Q: What surface of the target does this binder cover?

A: The target is a GIY-YIG domain-containing protein from Alphaproteobacteria. The 71-residue minibinder lies across a strand and the neighbouring helices and loops, a surface that mixes aromatic rings, exposed backbone and positively charged side chains.

Q: Here is the target sequence: MWVYIMASQKHGTLYVGVTNSLARRMSEHRDGHGSAFAKRYGVTRLVYAEAFDRAEEAIDQETRIKGWRRAWKIALIEKGNPDWNDLYGTVHLD

And here is the starting binder: SALARRAAEIKADLRSYVEENGLDFDKVVAAFAKGEGPAYISSQSETVIEEIDFLYQLLVDQEEEVREAAQ

Structure prediction before any mutation:
């Protein structure tokens, strides 16, 4: 189970999600078969990913991060990914 | 401003999508603002729930950016 953050660009528009298969979810977004609105608004770069053993932990963390101020989400991203690199393909998710 | 225009576009998309699915925009937004959004619309398909959640998050994020830019 994964908690992730998508962005349109460095310091751009942010989306926080949770999934049981990050590789499938990111492939859906990149192919334009995920969210129509993610494609429309260009929110397609994976900038943060955190793995959890239990779904409840991932859901709780997603809920917490969703409620954070934008600056706190940015700080979380930059702690491990200061350049906002797209993490898809480098983390081998699942 | 460009930021304010983007926020308005997201809000319009959210309203249209919510209403197209037979839901009351004001009630949906109120439920999401309380952290109860997915539960409030739990009778909808996973796709509809996900799209509404996505647009709401974008709206909140963009409105925060607008407020910061206005300082």
């Amino acid at each position: 189970m994964w908690v992730y953050i998508m962005a349109s660009q460095k310091h751009g528009t942010l989306y926080v999600g949770v999934t049981n298969s990050l590789a499938r979810r990111m492939s859906e977004h990149r192919d334009g078969h995920g969210s129509a609105f993610a494609k429309r608004y260009g929110v397609t770069r994976l900038v943060y990913a955190e793995a959890f053993d239990r779904a409840e932990e991932a859901i709780d963390q997603e809920t917490r991060i969703k409620g954070w101020r934008r600056a706190w989400k940015i700080a979380l991203i930059e702690k491990g990914n200061p350049d906002w690199n797209d993490l898809y393909g480098t983390v081998h998710l699942d | 401003s460009a930021l304010a225009r983007r926020a308005a576009e997201i809000k319009a998309d959210l309203r249209s999508y919510v209403e197209e699915n037979g839901l009351d925009f004001d009630k949906v937004v109120a439920a999401f603002a309380k952290g109860e959004g997915p539960a409030y619309i739990s009778s909808q398909s996973e796709t509809v729930i996900e799209e509404i959640d996505f647009l709401y998050q974008l709206l909140v994020d963009q409105e925060e950016e607008v407020r910061e830019a206005a300082q």

How are its mutants judged?

A: Every structure and outcome reflects how a computational model sees the interface, and none is a laboratory measurement. Each mutant is compared with the working design, meaning the best binder so far.

Q: What does the substitution p.Glu50Arg do?

A: It is expected to leave affinity about the same. A salt bridge to target Arg25 gives way to a close pairing of positive charges, which suggests the bridge contributes little. Glu50 stays.

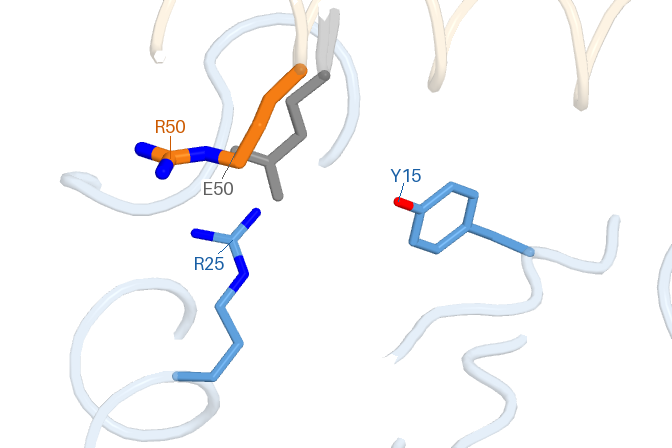
Binder p.Glu50Arg, with the old side chain gray, the new one orange, and target Tyr15 and Arg25 blue. Each close-up shows one of several predicted models, with close polar atoms joined by dashes; the text counts only contacts that most of the models share.

Q: And p.Arg6Gln?

A: No real change in affinity is predicted. Glutamine gives up arginine's hydrogen bonds to target Thr13 and the Tyr41 backbone. Binder Glu9 also loses its backbone bond to target Tyr41, while binder Asp53 gains a hydrogen bond to target Tyr15, perhaps compensating.

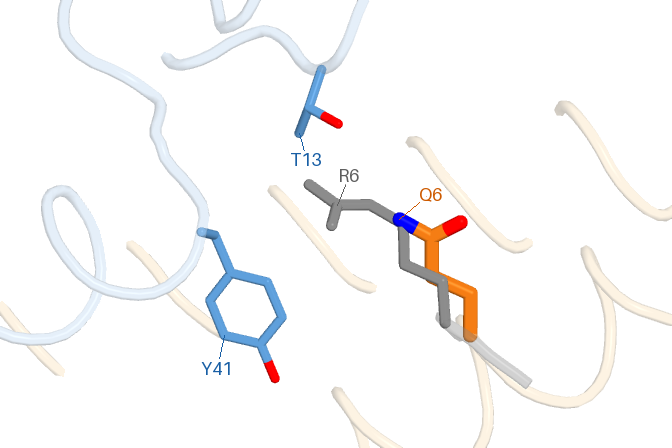
Binder p.Arg6Gln beside target Thr13 and Tyr41.

Q: What about p.Arg6Leu with p.Asp61Ser?

A: Expected affinity holds level, so the start remains the working design. Leucine trades arginine's hydrogen bonds for nonpolar contact with target Tyr41. Serine only grazes target Arg70, losing aspartate's salt bridge there and its hydrogen bond to the target's Leu14 backbone.

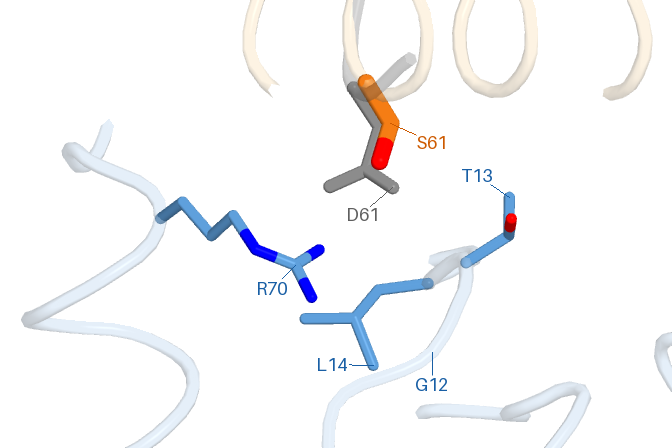
Binder p.Asp61Ser near target Thr13, Leu14 and Arg70.

Q: How does p.Phe54Val fare?

A: It is expected to enhance affinity greatly, and this mutant becomes the working design. Valine keeps phenylalanine's contacts with target Tyr15, Phe37 and Ala38, but leaves target Val43 to binder Leu58. Binder Arg6 also settles against target Tyr41. The ring may be too bulky here, with a smaller hydrophobic group letting the helix seat better.

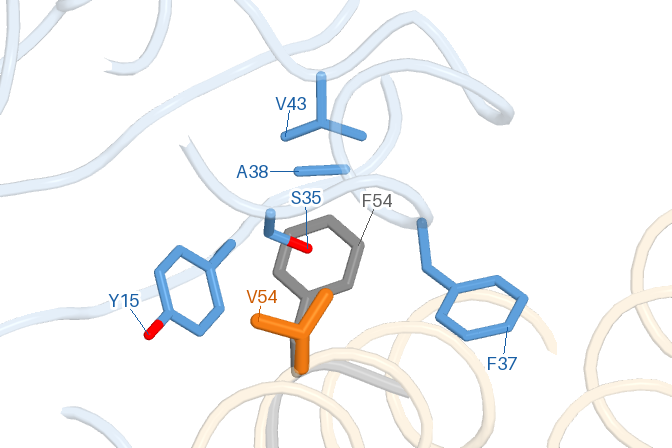
Binder p.Phe54Val among target Tyr15, Phe37, Ala38 and Val43.

Q: With Val54 in place, what does p.Asp61Ser do alone?

A: Predicted affinity hardly moves, and Asp61 is retained. This time serine keeps the hydrogen bond to the target's Leu14 backbone and makes one to target Arg70. Binder Glu68 takes over the salt bridge to that arginine, possibly cushioning the change, though binder Glu64 loses touch with target Arg69.

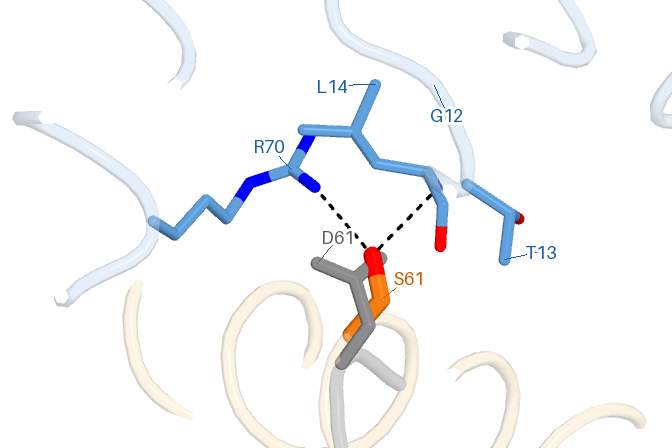
Binder p.Asp61Ser with target Gly12, Thr13, Leu14 and Arg70.

Q: What if p.Glu50Arg is paired with p.Leu55Val?

A: The pair is expected to be neutral for affinity and is set aside. Arginine again replaces the salt bridge with a like charge beside target Arg25. Valine rests on target Phe37 as leucine does, although binder Val54 slips off that ring.

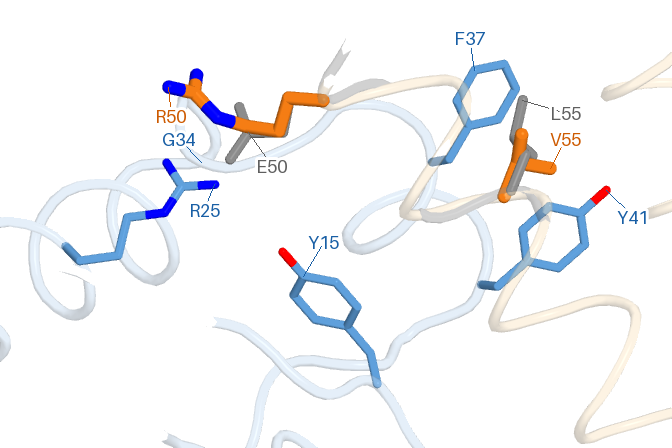
Binder p.Glu50Arg and p.Leu55Val near target Arg25 and Phe37.

Q: And p.Leu55Met with p.Leu58Ile?

A: Together they are expected to reduce affinity. Methionine still meets target Phe37, and isoleucine still meets target Thr13, Tyr41 and Val43. The losses appear on the binder's first helix: Arg6 drops its hydrogen bond to target Thr13 and its packing against target Tyr41, and Glu9 drops its backbone bond to that tyrosine. The new shapes may shift the binder, but neither substitution can be singled out.

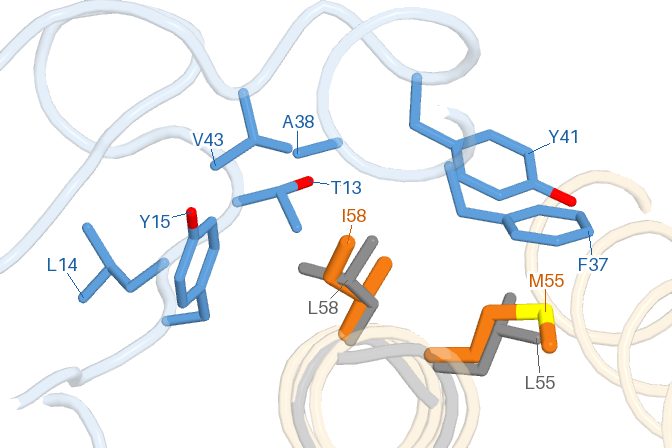
Binder p.Leu55Met and p.Leu58Ile with target Thr13, Phe37, Tyr41 and Val43.

Q: What happens with p.Asp53Trp?

A: Reduced affinity is the prediction. Aspartate forms a salt bridge with target Lys66, despite lying near the target's negative Glu62. Tryptophan merely leans on the lysine, so the lost charge, the added bulk or both may be responsible.

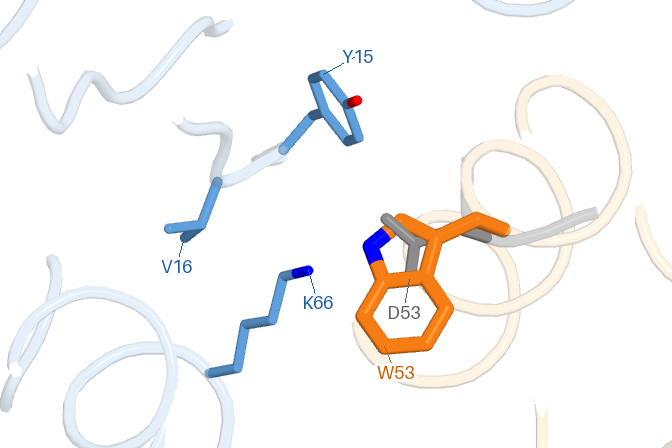
Binder p.Asp53Trp beside target Tyr15, Val16 and Lys66.

Q: How about p.Glu64Asp?

A: This too is expected to reduce affinity. Glutamate lies along target Arg69 and Arg70 and hydrogen-bonds to the latter's backbone, whereas aspartate only rests against Arg70. With the charge unchanged, reach seems to be what matters.

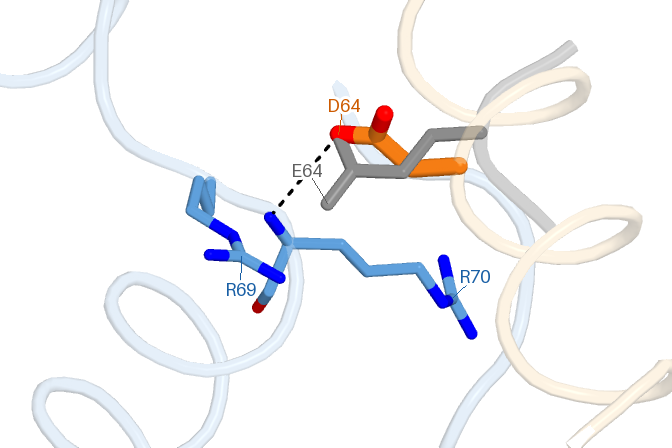
Binder p.Glu64Asp beside target Arg69 and Arg70.

Q: And p.Asp61Met?

A: Affinity is expected to fall sharply. Aspartate nestles against target Thr13, Leu14 and Arg70, bonding to the leucine's backbone and pairing with the arginine's charge. The mutant cannot be placed reliably, so its contacts are unknown, but a nonpolar side chain plausibly suits this polar spot poorly.

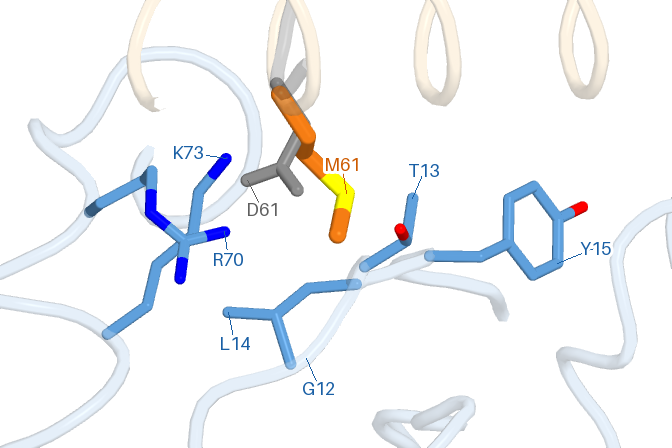
Binder p.Asp61Met, overlaid on the working design's pose, near target Thr13, Leu14 and Arg70.

Q: What does p.Glu65Trp bring?

A: It makes little difference to expected affinity, so Glu65 stays. Tryptophan keeps the contact with target Arg70 and adds target Gly12, while binder Glu68 gains a salt bridge to that arginine. Extra contacts do not guarantee a better prediction.

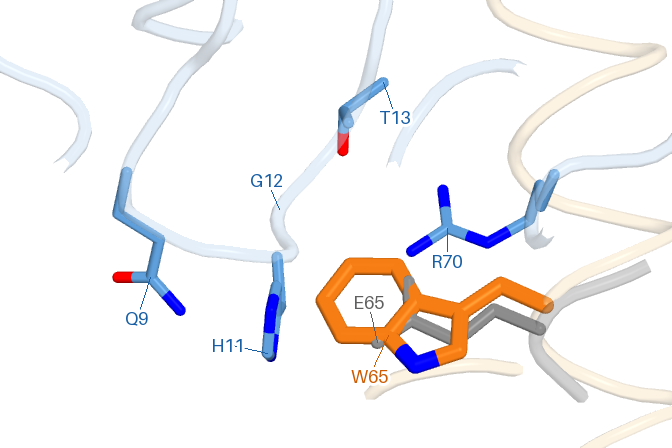
Binder p.Glu65Trp near target His11, Gly12 and Arg70.

Q: What about p.Ile10Leu?

A: The swap is expected to reduce affinity. Both isomers touch target Tyr41 and hydrogen-bond to it through their own backbone, so the contacts do not explain the difference.

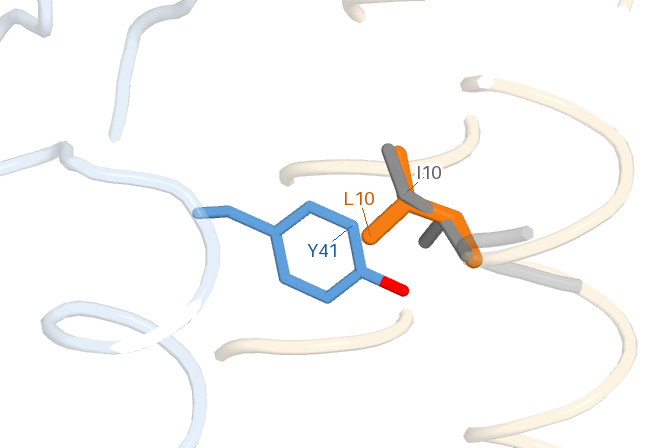
Binder p.Ile10Leu beside target Tyr41.

Q: How do p.Glu50Trp and p.Asp53Gly do together?

A: Modelled affinity is essentially unchanged, and neither is kept. The salt bridges to target Arg25 and Lys66 disappear, and glycine finds no lasting partner. Tryptophan, however, hydrogen-bonds to target Tyr15 and spreads over the target's Arg25, His29, Gly34 and Ser35. A gain at one position could be masking a loss at the other.

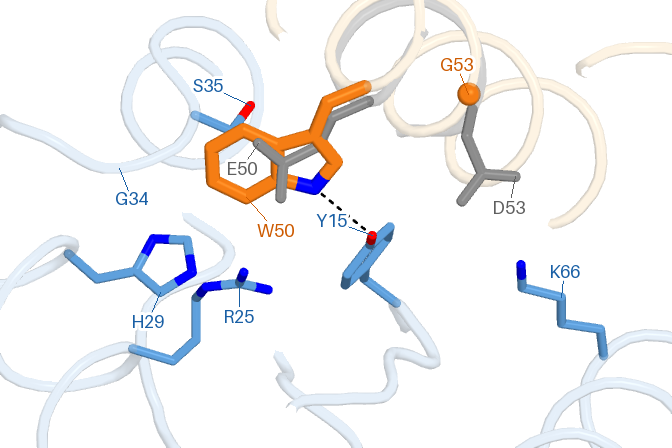
Binder p.Glu50Trp and p.Asp53Gly with target Tyr15, Arg25, His29 and Lys66.

Q: And p.Leu55Phe with p.Leu58Lys?

A: This mutant is expected to reduce affinity severely. The leucines cover target Thr13, Phe37, Tyr41 and Val43, but their replacements yield no trustworthy arrangement of the complex. Burying lysine's charge in this largely hydrophobic patch is a plausible cause, though phenylalanine's bulk could also contribute.

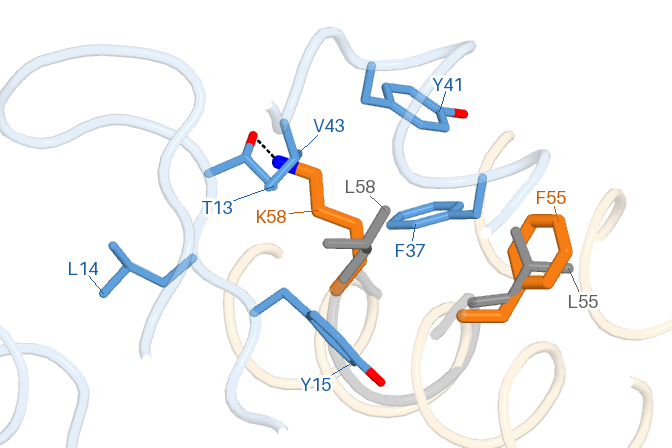
Binder p.Leu55Phe and p.Leu58Lys with target Thr13, Phe37, Tyr41 and Val43.

Q: What does p.Asp61Lys do?

A: A large reduction in affinity is expected, and the binder's placement is too uncertain to give contacts. Lysine would put a positive charge where aspartate pairs with target Arg70, and it probably cannot reproduce the bond to the target's Leu14 backbone.

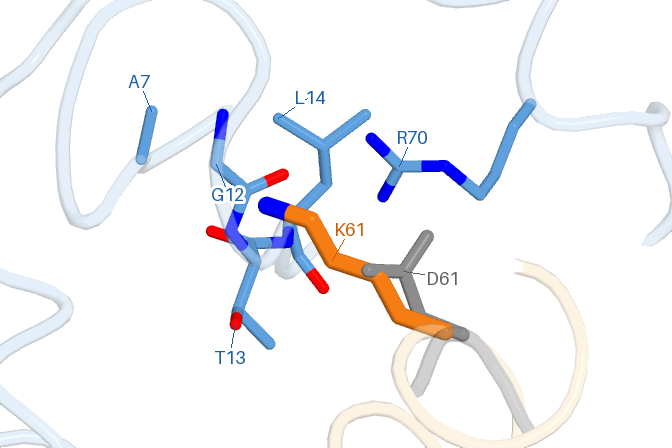
Binder p.Asp61Lys, overlaid on the working design's pose, near target Thr13, Leu14 and Arg70.

Q: How does p.Glu65Met fare?

A: It is expected to enhance affinity and joins Val54 in the working design. Glutamate touches only target Arg70, while methionine also reaches target Gly12. Tryptophan has those same partners without a benefit, so methionine's slim, flexible chain may simply fit better.

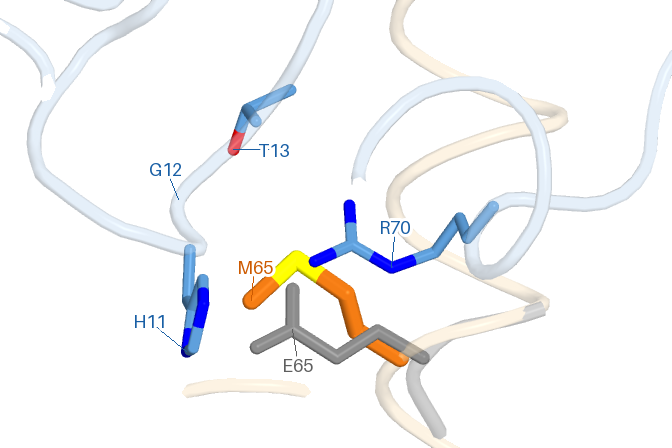
Binder p.Glu65Met near target His11, Gly12, Thr13 and Arg70.

Q: What about p.Glu46Pro with p.Asp53Glu?

A: Enhanced affinity is expected, and both are carried forward. The contacts do not show why. Binder position 46 has no stable target partner before or after, and Glu53, like aspartate, pairs with target Lys66 near target Glu62. Proline might steady the start of its helix, or glutamate might reach the lysine more comfortably, but their effects are not separated.

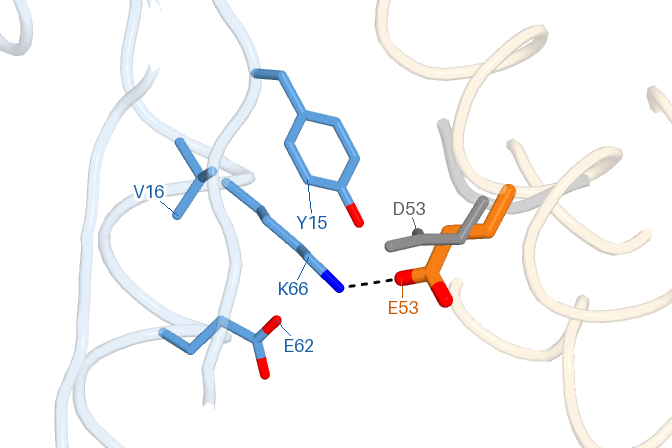
Binder p.Asp53Glu with target Tyr15, Glu62 and Lys66.

Q: Which design comes out best overall?

A: The one carrying p.Glu46Pro, p.Asp53Glu, p.Phe54Val and p.Glu65Met. Its interface is confidently modelled, and its expected affinity is far above that of the start.

Its sequence is: SALARRAAEIKADLRSYVEENGLDFDKVVAAFAKGEGPAYISSQSPTVIEEIEVLYQLLVDQEEMVREAAQ

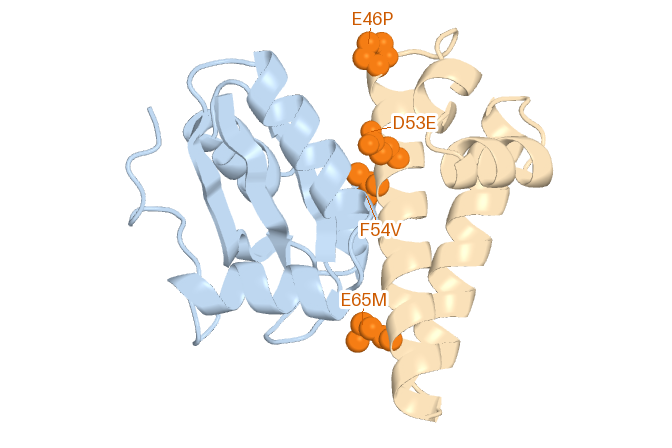
The whole final complex, with the target pale blue, the binder pale orange, and side chains that differ from the start as orange spheres.

Q: So what does this target want from a binder?

A: The predictions favor compact hydrophobic side chains against target Tyr15, Phe37, Ala38, Tyr41 and Val43. On the binder, that means valine rather than phenylalanine at 54, supported by Leu55, Leu58 and Ile10. They also favor a small polar residue at binder position 61, aspartate or serine, facing the target's Leu14 backbone and Arg70. Nearby they prefer the reach of binder Glu64 and the flexibility of Met65, and further along the helix, Glu53 together with Pro46. Binder positions 6 and 50 appear tolerant.

The predictions argue most strongly against methionine or lysine at 61 and the combination of Phe55 with Lys58. They also disfavor Trp53, Met55 paired with Ile58, and the seemingly conservative Asp64 and Leu10, which suggests that length and shape matter here alongside charge.